# Shaping a minibinder for a nuclear transport factor 2 family protein

The target is a nuclear transport factor 2 family protein: MRHDTYQKIIENYIDAYNSFDIDRMLLDMHDDIKFENTSNGEINLTTNGIAELRNQAELARHLFRERKQTITGIKFNADQVEVKIDYYGILAVDFSDELKTGDVIELKGSSIFRFKDNKIIELKDIG

The starting design is an 85-residue minibinder: GRRRFRSKREAYEALLAFAEEVARELGDQVARYGPARLIRLLLIALIVAENPGEPLEAFRALPEEDQEAVRAIAEYLREKKRERQ

The site includes a target helix bearing Gln56, Leu59, His62 and Leu63, and a strand running through Val104, Ile105 and Glu106. A target loop mixes hydrophobic Val93, Phe95 and Leu99 with acidic Asp94, Asp97 and Glu98. The binder's opening loop pairs with the strand, its helices 1 and 4 meet the target loop, and its helix 2 touches both that loop and the target helix.

All structures and outcomes here come from computation, not from laboratory measurement. Each step makes one or more swaps in the template, meaning the best design so far.

## 1. E50K

Problem: What does reversing a charge in binder helix 2 with E50K do?

Solution: Predicted binding is unchanged. The glutamate grazes target Val93, whereas lysine hydrogen-bonds to the backbone of target Ala92. Binder Leu46 also loses contact with target Val93, which may offset the new bond. The template stays.

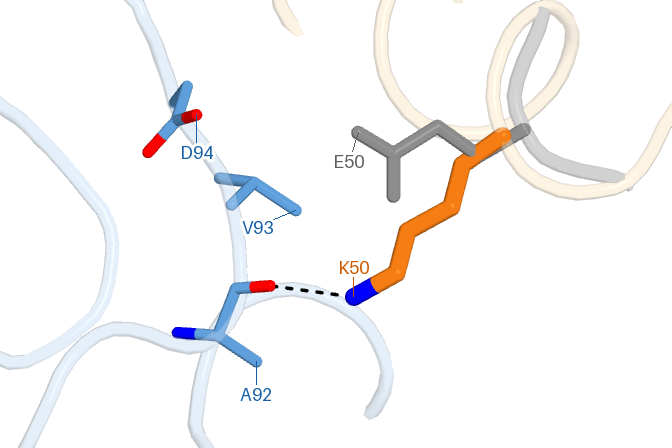
E50K with target Ala92, Val93 and Asp94, showing the old side chain in gray, the new in orange and target residues in blue. Here and below, any dashes link polar atoms that lie close in one sampled model; only those that persist from model to model count as bonds in the text.

## 2. F18I

Problem: How does F18I, from aromatic to branched in binder helix 1, fare?

Solution: It scores level with the template and is not kept. Isoleucine preserves the ring's contacts with target Phe95 and Ser96 and adds Leu99, suggesting that this patch does not require an aromatic partner.

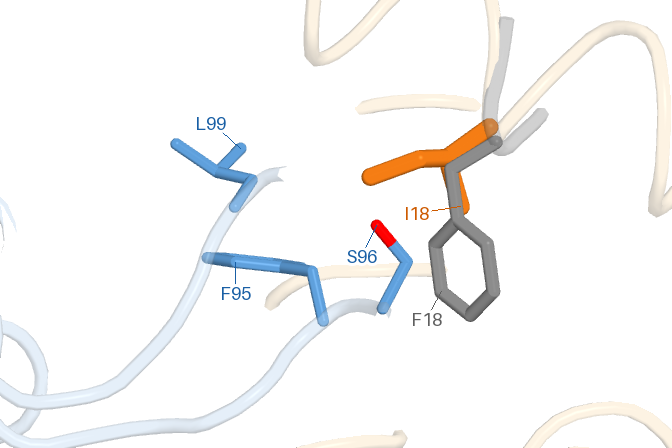
F18I with target Phe95, Ser96 and Leu99.

## 3. Q67R

Problem: Does adding a positive charge to binder helix 4 with Q67R matter?

Solution: The modelled interface holds steady. Neither side chain makes lasting contact with the target, so the charge has no obvious partner there. Glutamine stays.

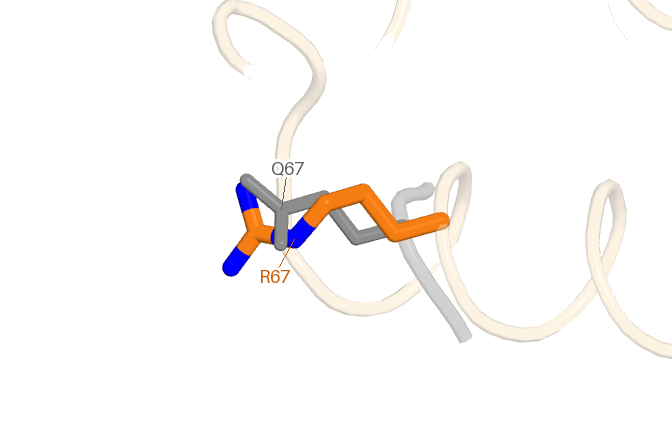
Q67R, with no target residue close enough to draw.

## 4. E57G

Problem: What happens when E57G removes a side chain from binder helix 3?

Solution: Predicted binding is improved, and the swap enters the template. Glutamate only brushes target Asn55, and glycine lightly touches both Asn55 and Glu58. Elsewhere, binder Arg4 settles against target Glu106. Removing an acid near target Glu58 may ease repulsion, though such faint contacts do not establish the cause.

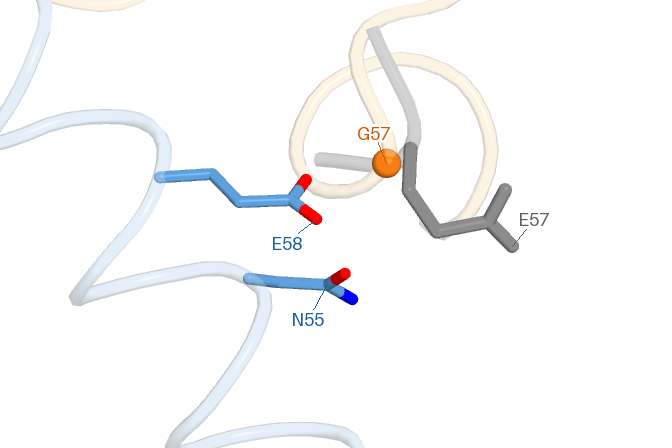
E57G with target Asn55 and Glu58.

## 5. R40T

Problem: How does binder helix 2 respond to the shorter polar side chain of R40T?

Solution: The variant scores below the template and is dropped. Arginine hydrogen-bonds to target Gln56, while threonine has no stable contact with the target. It is probably too short to span the gap.

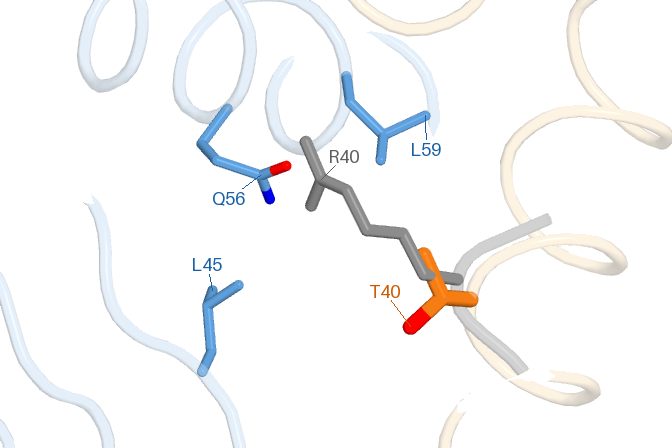
R40T with target Leu45, Gln56 and Leu59.

## 6. R2A

Problem: What does trimming the binder's opening loop with R2A do?

Solution: There is no predicted gain or loss, so the template stands. Arginine rests against target Gly102, while alanine only skims Gly102 and Asp103. The long side chain appears to contribute little.

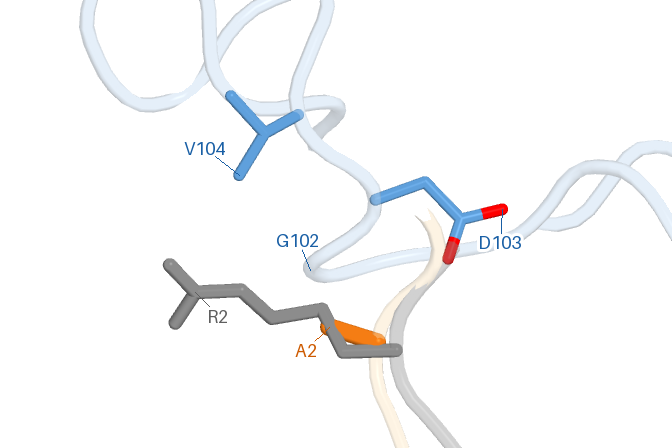
R2A with target Gly102, Asp103 and Val104.

## 7. A11L

Problem: What follows when A11L puts a larger hydrophobic residue in binder helix 1?

Solution: The modelled interface improves, and leucine is carried forward. Alanine has no steady contact with the target, but leucine reaches target Leu99 and Ile105. It likely fills spare room between the target's loop and strand, shielding nonpolar surface from water.

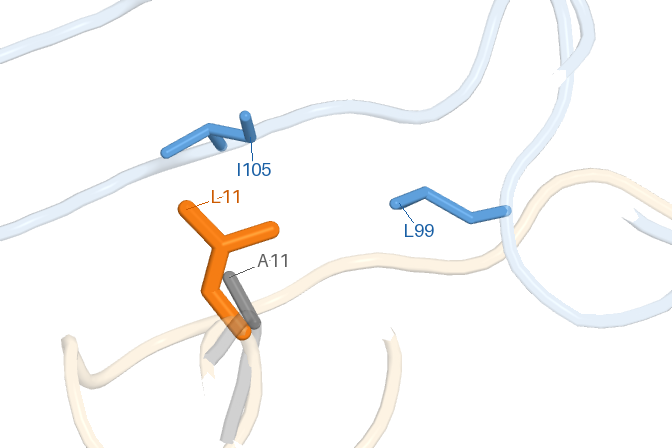
A11L with target Leu99 and Ile105.

## 8. R4I

Problem: How does R4I, from charged to hydrophobic in the binder's opening loop, compare?

Solution: Predicted binding is unchanged, and arginine stays. Isoleucine still lies against target Val104 and Glu106 but cannot form arginine's salt bridge to the latter. Binder Arg3 also loses its bridge to target Glu98. These ion pairs may be worth little, as is common where water competes for the charges.

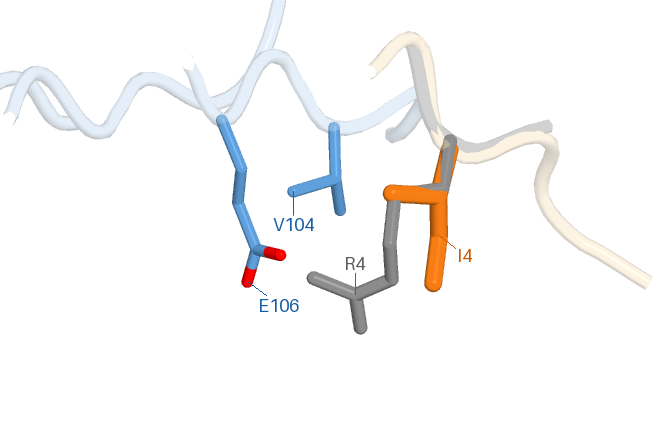
R4I with target Val104 and Glu106.

## 9. R2P, F18V and I47V

Problem: What is the joint effect of R2P in the binder's opening loop, F18V in helix 1 and I47V in helix 2?

Solution: The combination scores above the template and replaces it. Proline only grazes target Gly102 and Asp103, where arginine leaned on Gly102. Binder Val18 keeps contact with target Phe95 but gives up Ser96. Binder Val47 retains isoleucine's contacts with target His62 and Leu63 and adds Leu59.

The smaller side chains may let the surfaces settle together more comfortably, but no individual swap can take the credit.

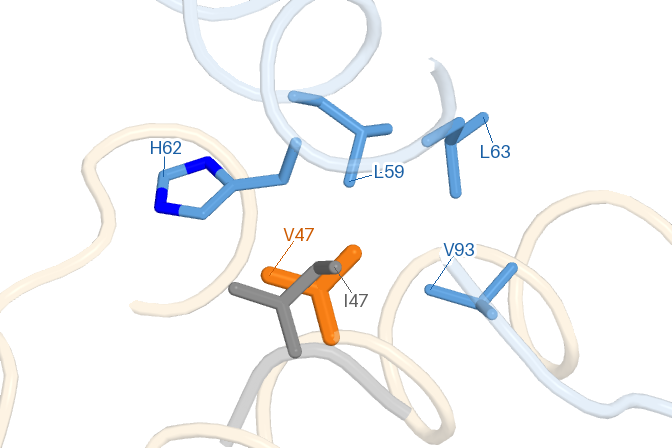
I47V with target Leu59, His62, Leu63 and Val93.

## 10. P2Y, L15W and I44M

Problem: What is the joint effect of P2Y in the binder's opening loop, L15W in helix 1 and I44M in helix 2?

Solution: The predicted loss is large, and all three are discarded. Tyrosine sits more firmly against target Gly102 than proline does. Tryptophan meets target Phe95 and Leu99, as leucine does, and methionine preserves isoleucine's contact with target Leu59.

These contacts do not explain the loss. Crowding by the bulky tryptophan is plausible, but its effect cannot be separated from the others.

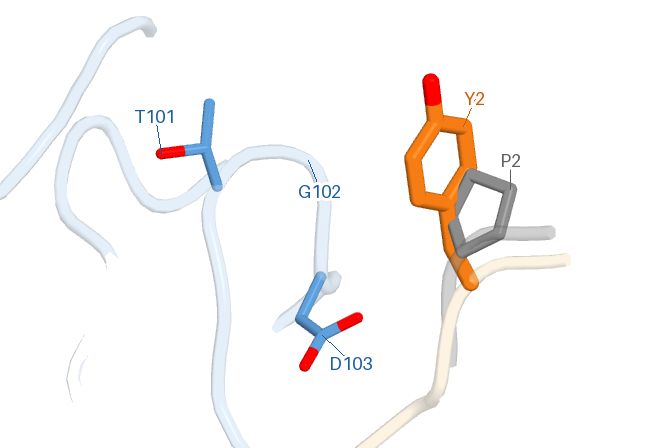
P2Y with target Thr101, Gly102 and Asp103.

## 11. E50K

Problem: How does E50K in binder helix 2 behave on the current template?

Solution: Once again, predicted binding is unchanged. Lysine trades a light touch on target Val93 for a hydrogen bond to the backbone of target Ala92, while binder Leu46 loses its contact with target Val93. The effects may cancel, and glutamate stays.

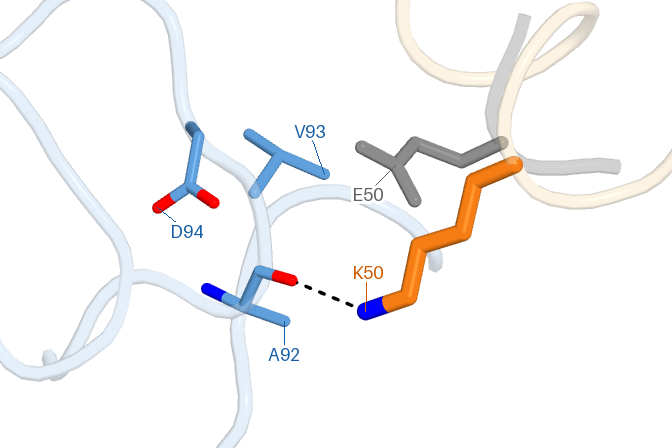
E50K with target Ala92, Val93 and Asp94.

## 12. R6E

Problem: What comes of R6E, a charge reversal in the binder's opening loop?

Solution: It scores about the same as the template and is set aside. A salt bridge with target Glu106 gives way to neighbouring negative charges, and binder Arg4 no longer lies snugly against that glutamate. The tolerance suggests that charge pairing here is not decisive.

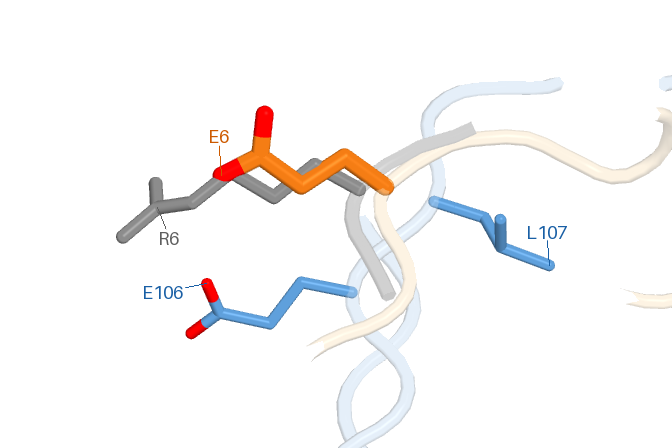
R6E with target Glu106 and Leu107.

## 13. Y12S

Problem: Does Y12S, which puts a small polar residue in binder helix 1, make a difference?

Solution: The modelled interface is no better or worse, so tyrosine remains. Tyrosine has no lasting target contact, whereas serine hydrogen-bonds to target Asn40. Binder Arg84 also gains a salt bridge with target Asp94. The new polar contacts may only repay the cost of displacing water.

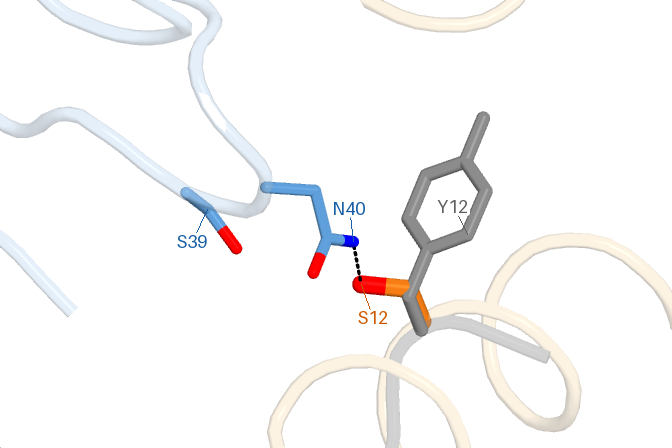
Y12S with target Ser39 and Asn40.

## 14. F5I

Problem: What happens when F5I replaces a ring in the binder's opening loop?

Solution: Predicted binding holds level, and the template keeps phenylalanine. Isoleucine loses the ring's contacts with target Leu99, Asp103 and Ile105, and binder Leu11 and Ala14 also part from target Leu99. Backbone hydrogen bonds to target Val104 and Glu106 survive, while binder Arg3 gains contacts with target Glu98 and Asp103. Together these may cushion the lost packing.

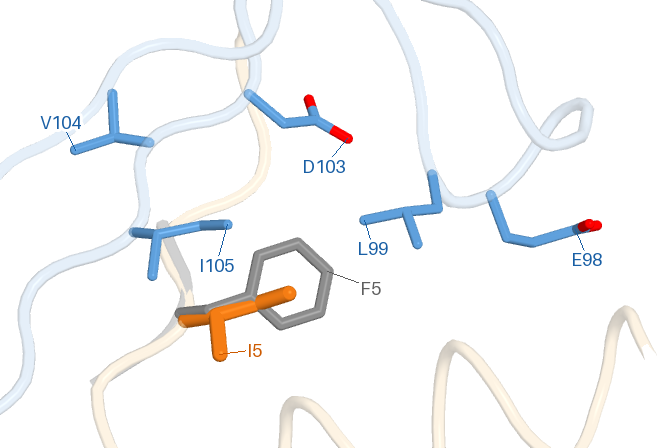
F5I with target Glu98, Leu99, Asp103, Val104 and Ile105.

## 15. R3N

Problem: How does the binder's opening loop take the shorter, neutral side chain of R3N?

Solution: The variant roughly ties with the template and is not adopted. Asparagine keeps arginine's main-chain bonds to target Asp103 and Val104. It adds hydrogen bonds to target Asp103 and the Glu98 backbone, while binder Arg4 loses its packing against target Glu106. The shared backbone pairing may matter more than either side chain.

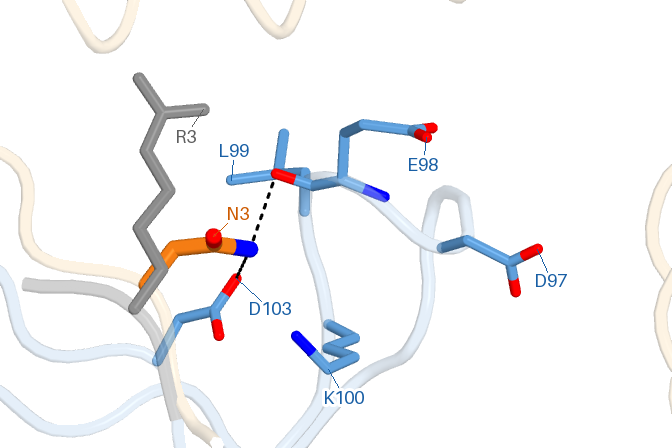
R3N with target Asp97, Glu98, Leu99, Lys100 and Asp103.

## 16. R40Y

Problem: What does an aromatic residue do in binder helix 2, with R40Y?

Solution: Predicted binding is unchanged, and arginine stays. Tyrosine gives up arginine's contact with target Leu45, but lies against target Gln56 and keeps a hydrogen bond to it. Set beside the predicted loss with threonine, this suggests that reaching that glutamine matters more than carrying a charge.

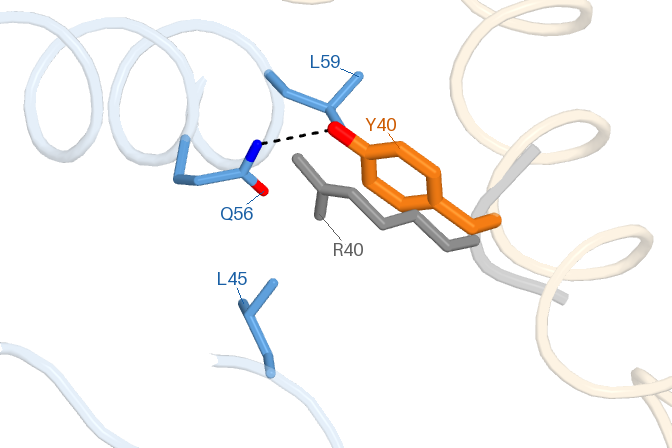
R40Y with target Leu45, Gln56 and Leu59.

## 17. K81R

Problem: Does exchanging one basic residue for another in binder helix 4, with K81R, matter?

Solution: The two designs score alike, so lysine is retained. It forms a salt bridge with target Asp94, whereas arginine finds no steady partner on the target. This bridge appears dispensable.

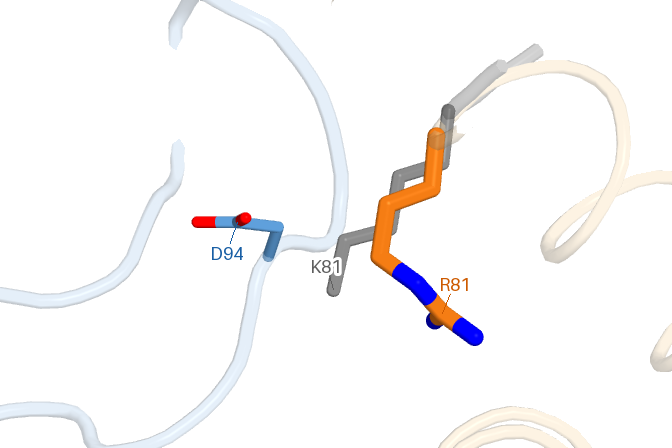
K81R with target Asp94.

## 18. L46A

Problem: What results when L46A shortens a hydrophobic side chain in binder helix 2?

Solution: A predicted gain makes this the new template. Leucine touches target Val93, Asp94 and Phe95, and alanine keeps Val93 and Phe95. Binder Glu50 now rests against target Val93, binder Leu77 reaches target Phe95, and binder Arg3 regains its salt bridge with target Glu98. Less bulk may allow the target loop to sit closer to the binder's helices.

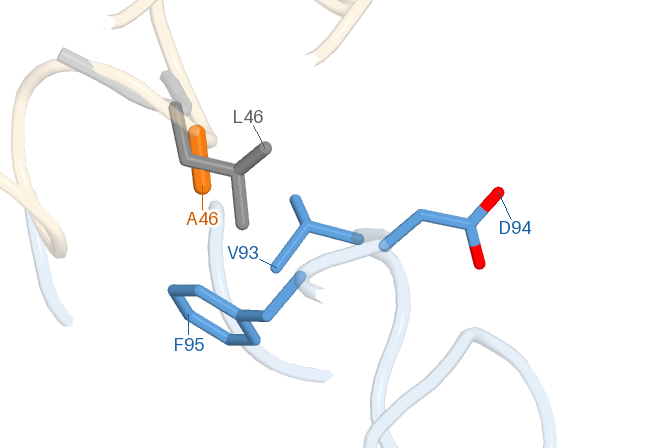
L46A with target Val93, Asp94 and Phe95.

## The resulting design

The best design carries R2P, A11L, F18V, L46A, I47V and E57G. It scores far above the start in predicted binding, and its interface is modelled with confidence.

Its sequence is: GPRRFRSKRELYEALLAVAEEVARELGDQVARYGPARLIRLLLIAAVVAENPGEPLGAFRALPEEDQEAVRAIAEYLREKKRERQ

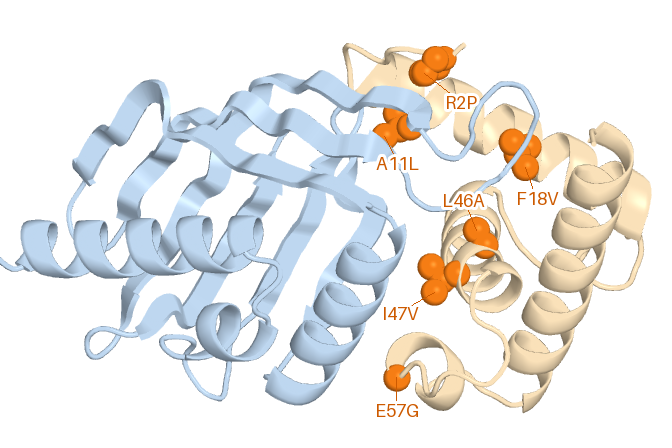
The final complex, with the target in pale blue, the binder in pale orange and side chains that differ from the start as orange spheres.

## What this target wants

The predictions favor hydrophobic side chains sized to fit. Binder position 11 benefits from leucine's reach toward target Leu99 and Ile105, while position 46 does better with alanine beside target Val93 and Phe95. Binder Leu15, Val18, Leu42, Leu43 and Leu77 surround target Phe95. Binder Ile44 and Val47 cover the target helix around Leu59.

Among polar contacts, the models favor a long hydrogen-bonding residue at binder position 40, arginine or tyrosine, to reach target Gln56. Binder positions 3 and 5 pair with the target strand through their backbones and tolerate the side-chain swaps tried. Binder Lys8 bonds to target Asn37, and binder Arg84 to target Asp94 and Asp97, although no swap tests either position.

The predictions argue against a short side chain at binder position 40, glutamate at 57, and the combination of Tyr2, Trp15 and Met44. Adding or removing a peripheral salt bridge or hydrogen bond often changes little, so the modelled results point first to a close fit around the target's hydrophobic loop residues.